Client: The target is a bacterial DUF3630 family protein: MSGLKNILFSDKPGKPLEVDICAVPGWDGFDKLIQFLKNEYSVEIINCIDGPDARRWTLKAEGQEFELRHEDPYGNSLVAPTSASESIVRKIALDLEKRLAHLR

The starting nanobody is: QVQLQESGGGLVQPGGSLRLSCAASGSTSSEDDMGWYRQTPGNQRELVATIIAGTKIEYADSLKGRFTISRENAENTVYLQMNSLKPEDTAIYYCKYEKENEYGAIVQYWGQGTQVTVSS

Co-folded model of the target and the binder:
Amino acid sequence: MSGLKNILFSDKPGKPLEVDICAVPGWDGFDKLIQFLKNEYSVEIINCIDGPDARRWTLKAEGQEFELRHEDPYGNSLVAPTSASESIVRKIALDLEKRLAHLR
Amino acid sequence: QVQLQESGGGLVQPGGSLRLSCAASGSTSSEDDMGWYRQTPGNQRELVATIIAGTKIEYADSLKGRFTISRENAENTVYLQMNSLKPEDTAIYYCKYEKENEYGAIVQYWGQGTQVTVSS
Repeated sequence: MSGLKNILFSDKPGKPLEVDICAVPGWDGFDKLIQFLKNEYSVEIINCIDGPDARRWTLKAEGQEFELRHEDPYGNSLVAPTSASESIVRKIALDLEKRLAHLR
Repeated sequence: QVQLQESGGGLVQPGGSLRLSCAASGSTSSEDDMGWYRQTPGNQRELVATIIAGTKIEYADSLKGRFTISRENAENTVYLQMNSLKPEDTAIYYCKYEKENEYGAIVQYWGQGTQVTVSS
């Protein structure tokens, strides 16, 4: 990952906030992220869609719905589909950055 | 956890027949829900037929009598027999598999889809 970042924000005007979890790639990485979210944020799993090369799970925490996505070959990302869910996504992303920085 | 392999699509003339199959592999059970949906450009996927809890069959009302879903007893493979095909049946046909995961949530697994084209 160029720039040695664990997390990359894509905050473009008119687009949902998307946060790439660069340090946790792959299909198995998605499962680890789900376990983290269940353990640390007690997320409610609302909807789970798995395809042959992508996953899209809708989760709820602190009253807001957000998504964890996997897309080959790009990896895993958190997505805030509305402006109301941006704060929980940013909170989780910053928490992940702190934790991942301590591992390496 | 579950992989789906669809086959049997293709080009067929009006009035013809095709048989689609969907083989499920991985962490599967004969009691899990399996079914067929179809989608045309610009529209949502619509139900074609599903087998619920391994035994209960449901069809979209408009397709009854022409389409038959069945399941192979020894394998997690479902079939869609499509008869008297019409141009409006042209679509991508998707296999769907549903099961409960370790968190108690229902996971929908979808295949890549197989194209059915009904054209003279």

Consultant: The structures and binding effects I describe, however plausible, are computed predictions rather than measurements.

Client: The first round is Y103D+V107A+Y109R in the binder's CDR3, numbering each chain sequentially. Y103 rests against target I34, K38 and I45, V107 against target C48 and D50, and Y109 against D50. Does this compromise binding?

Consultant: Yes, predicted binding suffers badly, and no reliable pose emerges. Shrinking two packing side chains may remove needed contact surface, but the three substitutions can't be judged separately. The starting design remains the baseline.

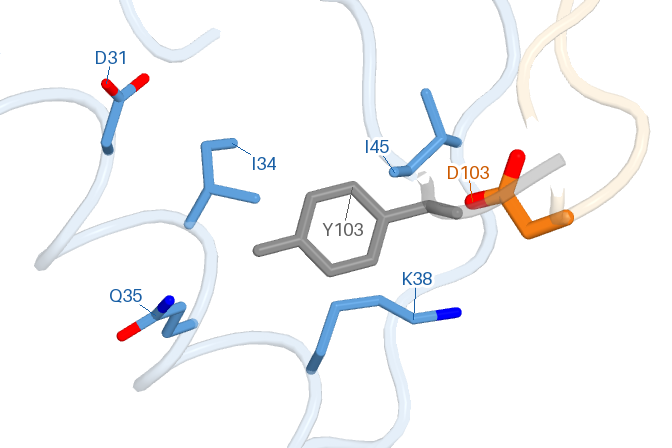
Y103D is overlaid on the baseline pose, with the old side chain gray, the new one orange, and target D31, I34, Q35, K38 and I45 blue. These views use one predicted model apiece and draw its polar contacts as dashes; a bond that most other predictions lack is treated as absent in the text.

Client: Binder Q108 makes backbone hydrogen bonds with target C48 and D50. Would Q108S make the binder better?

Consultant: Probably not; it looks worse, and its placement becomes uncertain. Serine has the same backbone groups, so those bonds alone don't explain the loss.

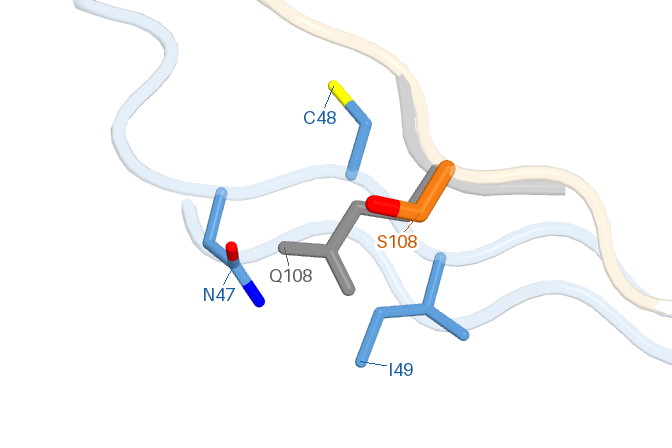
Q108S is shown with target N47, C48 and I49.

Client: Y103S+V107L+Y109E returns to the binder residues covering target I34, K38, I45, C48 and D50. Your verdict: tighter, looser or the same?

Consultant: Much looser, by prediction, with no dependable binding arrangement. Glutamate could repel target D50, and serine offers little of tyrosine's packing surface.

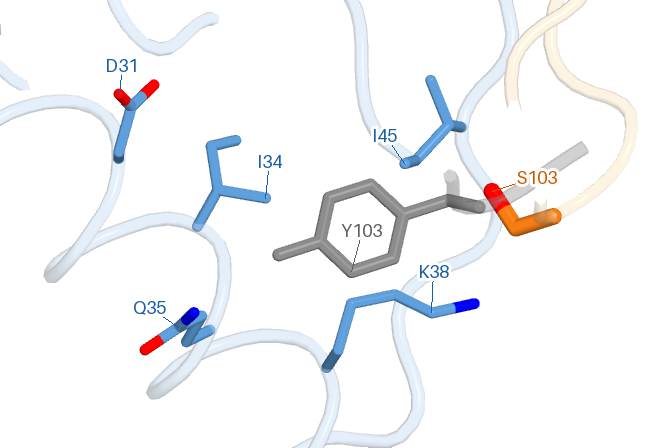
Y103S is laid onto the baseline pose beside target D31, I34, Q35, K38 and I45.

Client: In CDR3, N101 only grazes target C48 and W57, while Y103 lies against the target's helix and I45. What does N101R+Y103F do to affinity?

Consultant: It sharply lowers predicted affinity and leaves the contacts unresolved. Phenylalanine keeps the ring, so the missing hydroxyl, the bulky arginine or both may be responsible.

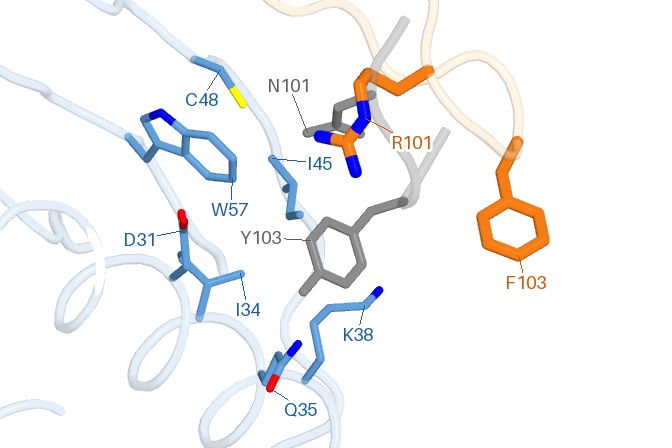
N101R+Y103F is overlaid on the baseline pose near target I34, Q35, K38, I45, C48 and W57.

Client: I106, also in CDR3, brushes target C48. Would swapping the baseline for I106V improve our hit?

Consultant: No, it's predicted to be a lateral change. Valine touches C48 just as lightly, suggesting isoleucine's extra carbon contributes little. The baseline stays.

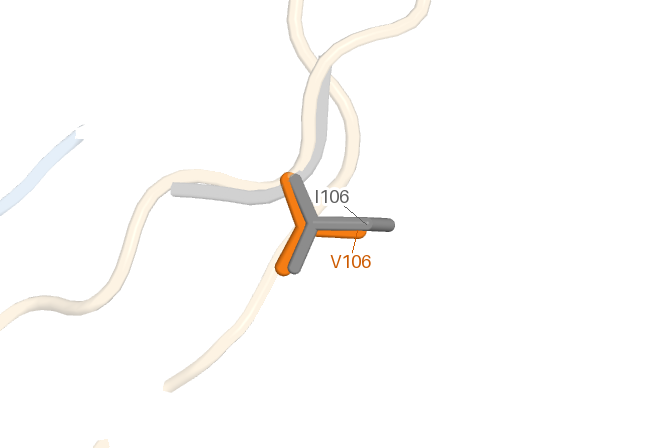
I106V is shown with no target residue near enough to draw.

Client: N101I+Y103I replaces the light contact with target C48 and W57 and the ring against I34, K38 and I45. Tell me if it compromises binding.

Consultant: Yes, severely in the prediction, which can't settle on a pose. Hydrophobicity alone seems insufficient here; branched isoleucine may be a poor substitute for a flat ring.

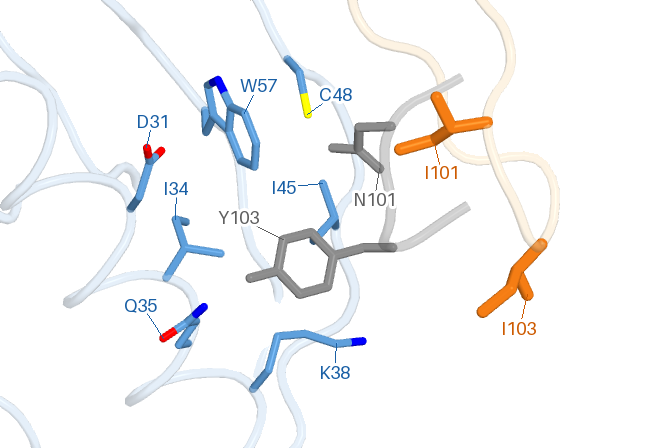
N101I+Y103I is placed on the baseline pose near target I34, K38, I45, C48 and W57.

Client: Would N101H+Y103F+Y109W make the binder better? The original residues meet the target at C48 and W57, at the helix and I45, and at D50, respectively.

Consultant: Probably not; it looks far worse, with no trustworthy placement. Keeping rings at 103 and 109 isn't enough in this combination, perhaps because their exact shape or hydroxyls matter.

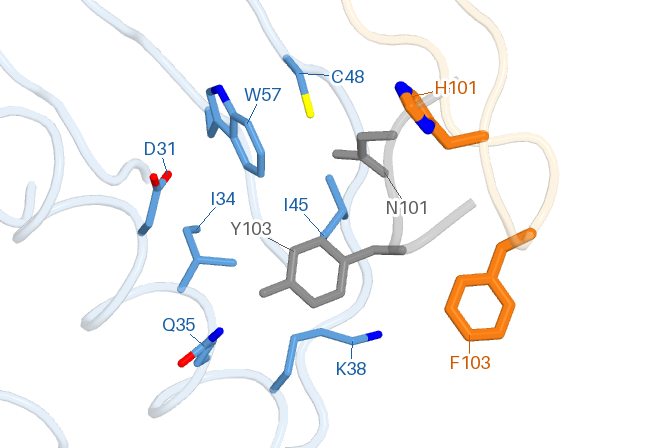
N101H+Y103F is superimposed on the baseline pose beside target I34, K38, I45, C48 and W57.

Client: Binder Q108 pairs with the backbone of target C48 and D50, and Y109 leans on D50. What's the verdict on Q108D+Y109F?

Consultant: Looser, as modelled, and the pose is unclear. An added negative charge near target D50 may be unfavorable, though the lost hydroxyl could also contribute.

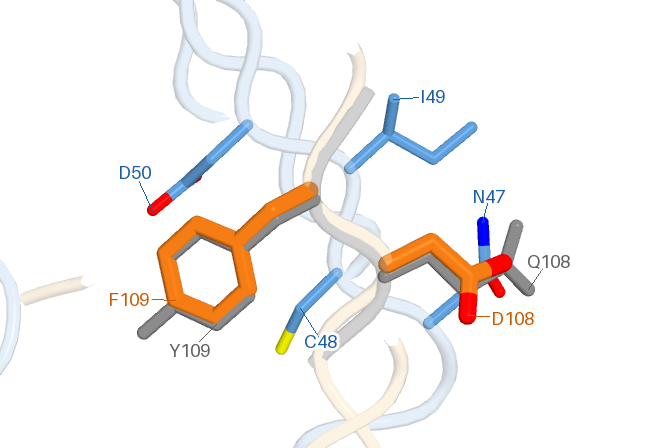
Q108D+Y109F appears with target N47, C48, I49 and D50.

Client: Y103R changes only the residue against target I34, K38 and I45. Tell me what it does to affinity.

Consultant: Computed affinity drops steeply, and no convincing complex forms. This isolates position 103. Arginine probably fits the target's isoleucines less well than a ring does, and brings positive charge near K38.

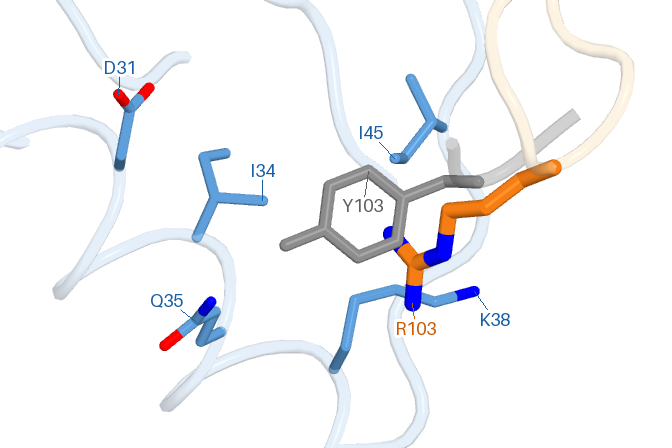
Y103R is overlaid on the baseline pose among target D31, I34, Q35, K38 and I45.

Client: In CDR3, E102 has no lasting target contact, while A105 joins Y103 against target I45. Would moving to E102H+Y103M+A105L improve our hit?

Consultant: No, it's a large predicted setback, without a credible pose. Methionine may not replace the ring, or leucine may crowd I45; the histidine's share is unknown.

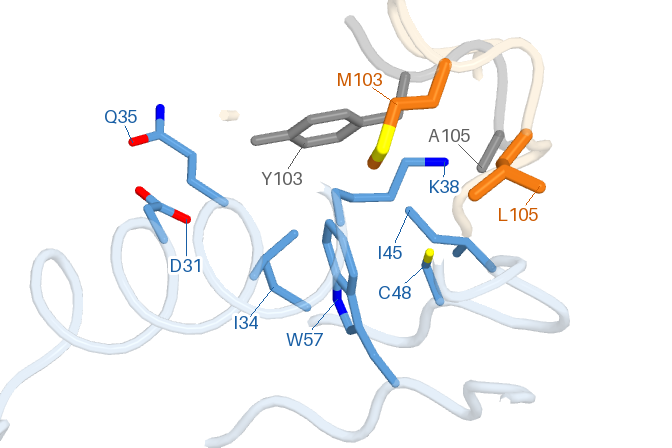
Y103M+A105L is laid onto the baseline pose near target I34, K38, I45, C48 and W57.

Client: Binder I106 skims target C48, and Q108 bonds to that strand's backbone. Does I106F+Q108D compromise binding?

Consultant: Yes, modelled binding is far weaker, and the contacts can't be assigned. Both variants with aspartate at 108 lose ground, consistent with an unwelcome charge, but neither isolates it.

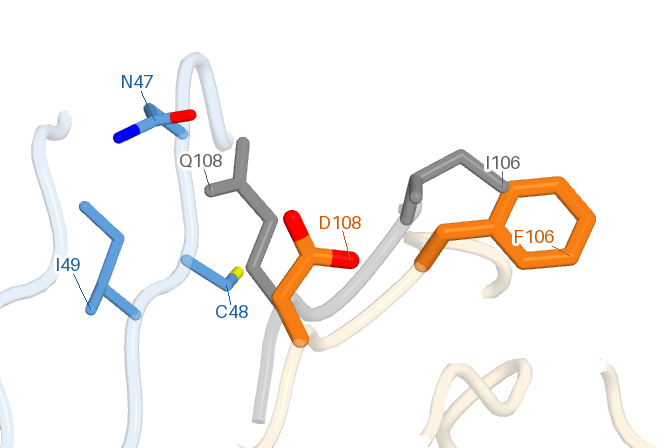
I106F+Q108D is shown beside target N47, C48 and I49.

Client: Would I106L+V107H+Y109K make the binder better? I106 grazes target C48, V107 sits on C48 and D50, and Y109 on D50.

Consultant: Probably, yes; it becomes the baseline. Binder L106 makes a backbone hydrogen bond with target C48. H107 keeps valine's contacts, reaches target W57 and hydrogen-bonds to D50, while K109 rests on D50 and forms a salt bridge with it. Histidine's polar ring plausibly suits this partly aromatic, partly acidic patch, though the gain belongs to the set.

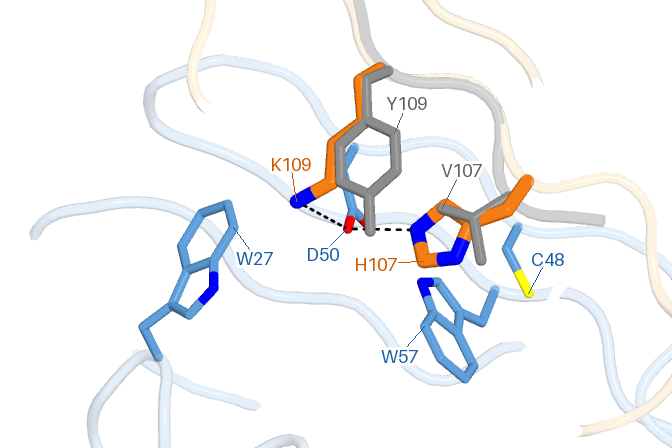
V107H+Y109K appears with target W27, C48, D50 and W57.

Client: Next is A105Y+L106Y+H107R. A105 touches target I45, L106 bonds to C48, and H107 engages C48, D50 and W57. Tighter, looser or the same?

Consultant: Far looser, the predictions say, with no settled pose. Two tyrosines may crowd the target's strand, and arginine may not fit where histidine does, despite the nearby acid.

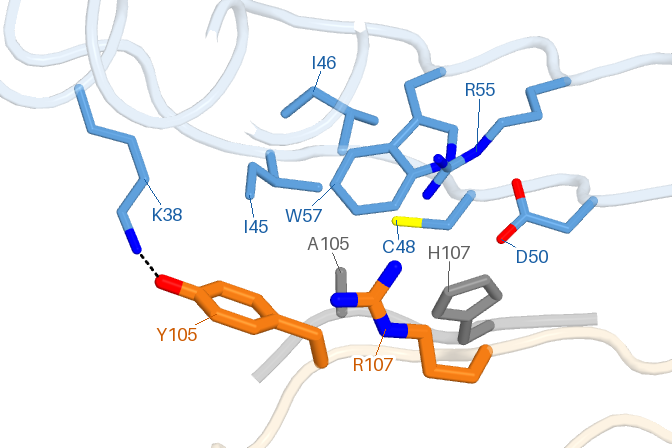
A105Y+H107R is shown with target K38, I45, I46, C48, D50, R55 and W57.

Client: Binder K109 lies against target D50 and forms that salt bridge. What does K109Y do to affinity?

Consultant: It greatly raises predicted affinity. The restored tyrosine contacts D50 without a salt bridge, and binder Y103 loses its contact with target I34. A broad ring may be worth more here than a flexible charge pair competing with water. The earlier gain apparently comes despite the lysine, and the baseline now carries just I106L+V107H.

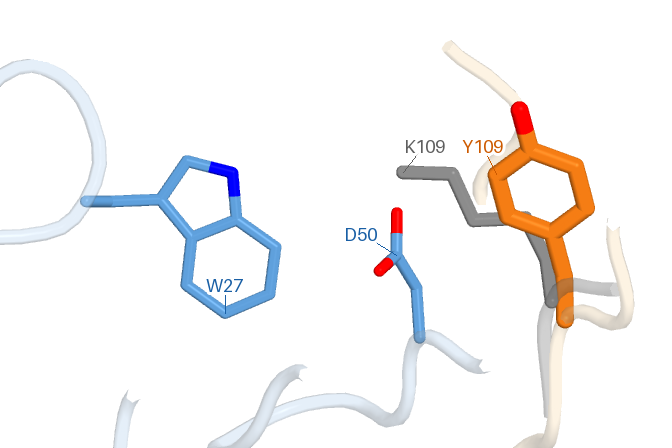
K109Y is shown beside target W27 and D50.

Client: Binder E31, in CDR1, has no persistent target contact, and L106 bonds to the backbone of target C48. Would swapping the baseline for E31D+L106P improve our hit?

Consultant: Yes, a predicted improvement, and both substitutions carry forward. P106 keeps the backbone bond, which proline can accept through its carbonyl, and adds packing against target N47. It may also stiffen the loop usefully. Binder D31 makes no steady contact, so proline is the likelier contributor, though this round doesn't separate them.

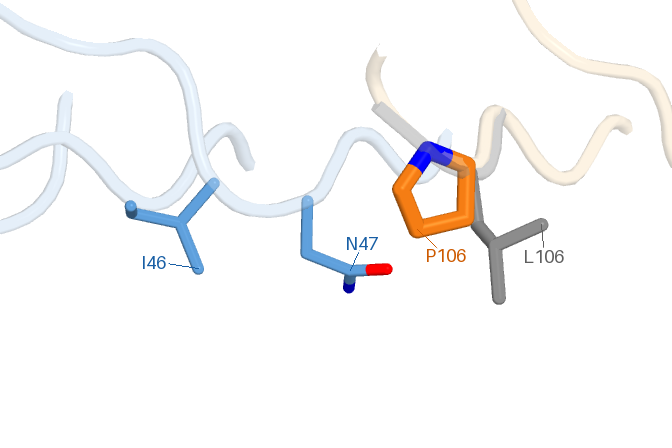
L106P appears with target I46 and N47.

Client: Binder P106 now touches target N47 and bonds to C48. Tell me if P106Y compromises binding.

Consultant: Yes, binding is expected to weaken. Tyrosine keeps the backbone bond but loses the N47 contact, suggesting that proline's compact shape or rigidity helps. P106 stays.

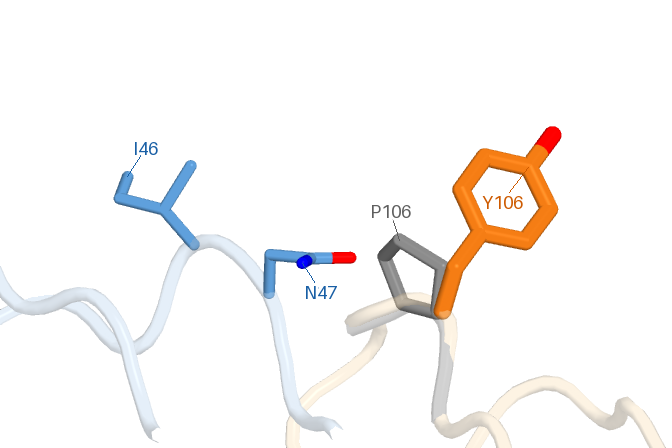
P106Y appears with target I46 and N47.

Client: In the baseline, Y103 hydrogen-bonds to target Q35 and lies against K38, I45 and W57. Binder H107 engages target C48, D50 and W57, and Q108 adds contact with target I49 to its backbone bonds. Would Y103S+H107K+Q108K be better?

Consultant: Probably not; it looks far worse and can't be placed reliably. Losing both rings against target W57 could undo much of the packing, though individual effects are unresolved.

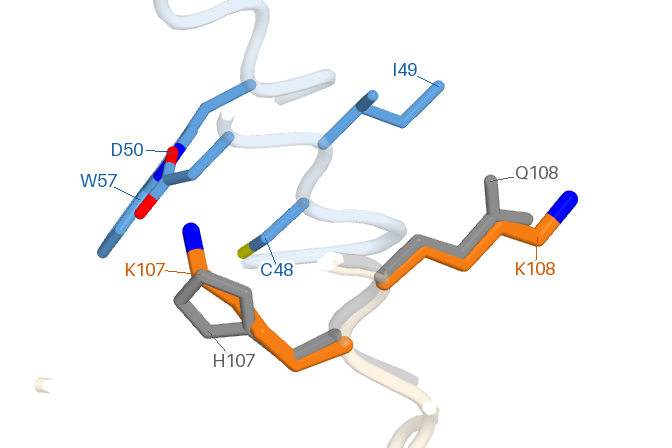
H107K+Q108K is overlaid on the baseline pose beside target C48, I49, D50 and W57.

Client: Give a verdict on T28V+A53R+H107V. T28 in CDR1 and A53 in CDR2 lack stable target contacts; H107 touches target C48, D50 and W57 and hydrogen-bonds to D50.

Consultant: Much looser, as computed. Binder V28 and R53 still make no steady contact, and V107 retains only target C48. Binder Y103 regains target I34, while Q108 loses target I49. Losing histidine's contacts is the likeliest cause, though the other substitutions can't be excluded.

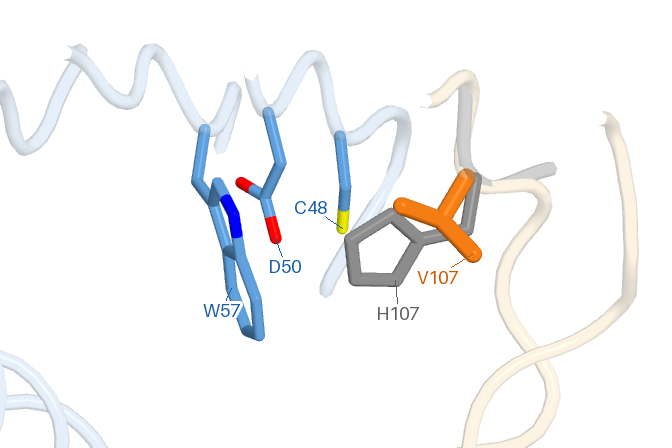
H107V is shown with target C48, D50 and W57.

Client: Which design is best overall?

Consultant: The one carrying E31D+I106P+V107H relative to the start. It has a confidently modelled interface and is predicted to bind far better than the original.

Its sequence is: QVQLQESGGGLVQPGGSLRLSCAASGSTSSDDDMGWYRQTPGNQRELVATIIAGTKIEYADSLKGRFTISRENAENTVYLQMNSLKPEDTAIYYCKYEKENEYGAPHQYWGQGTQVTVSS

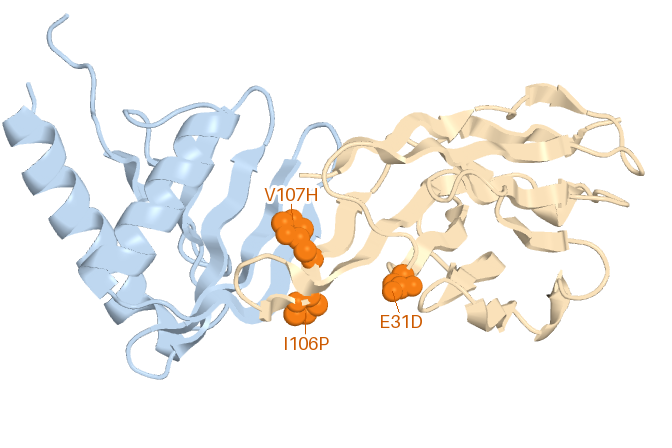
The whole final complex shows the target in pale blue, the binder in pale orange, and side chains that differ from the start as orange spheres.

Client: What does this target want from a binder?

Consultant: The predictions favor a CDR3 running along the target's strand, with binder P106, Q108 and framework W110 making backbone hydrogen bonds at target C48 and D50. Framework Q112 extends the interface to target P52.

For side chains, they favor tyrosine at 103, its ring against target K38, I45 and W57, with a hydrogen bond to Q35. They prefer compact proline at 106 against target N47, histidine at 107 reaching D50 and W57, and tyrosine over lysine at 109 against D50. Glutamine at 108, beside target I49, outperforms serine. Small A105 fits against target I45, although its larger replacements appear only alongside other substitutions.

They argue against replacing Y103, shortening Q108, putting a large aromatic at 106, or trading the ring at 109 for a salt bridge. Around target D50, the favored combination is ring packing with a hydrogen bond.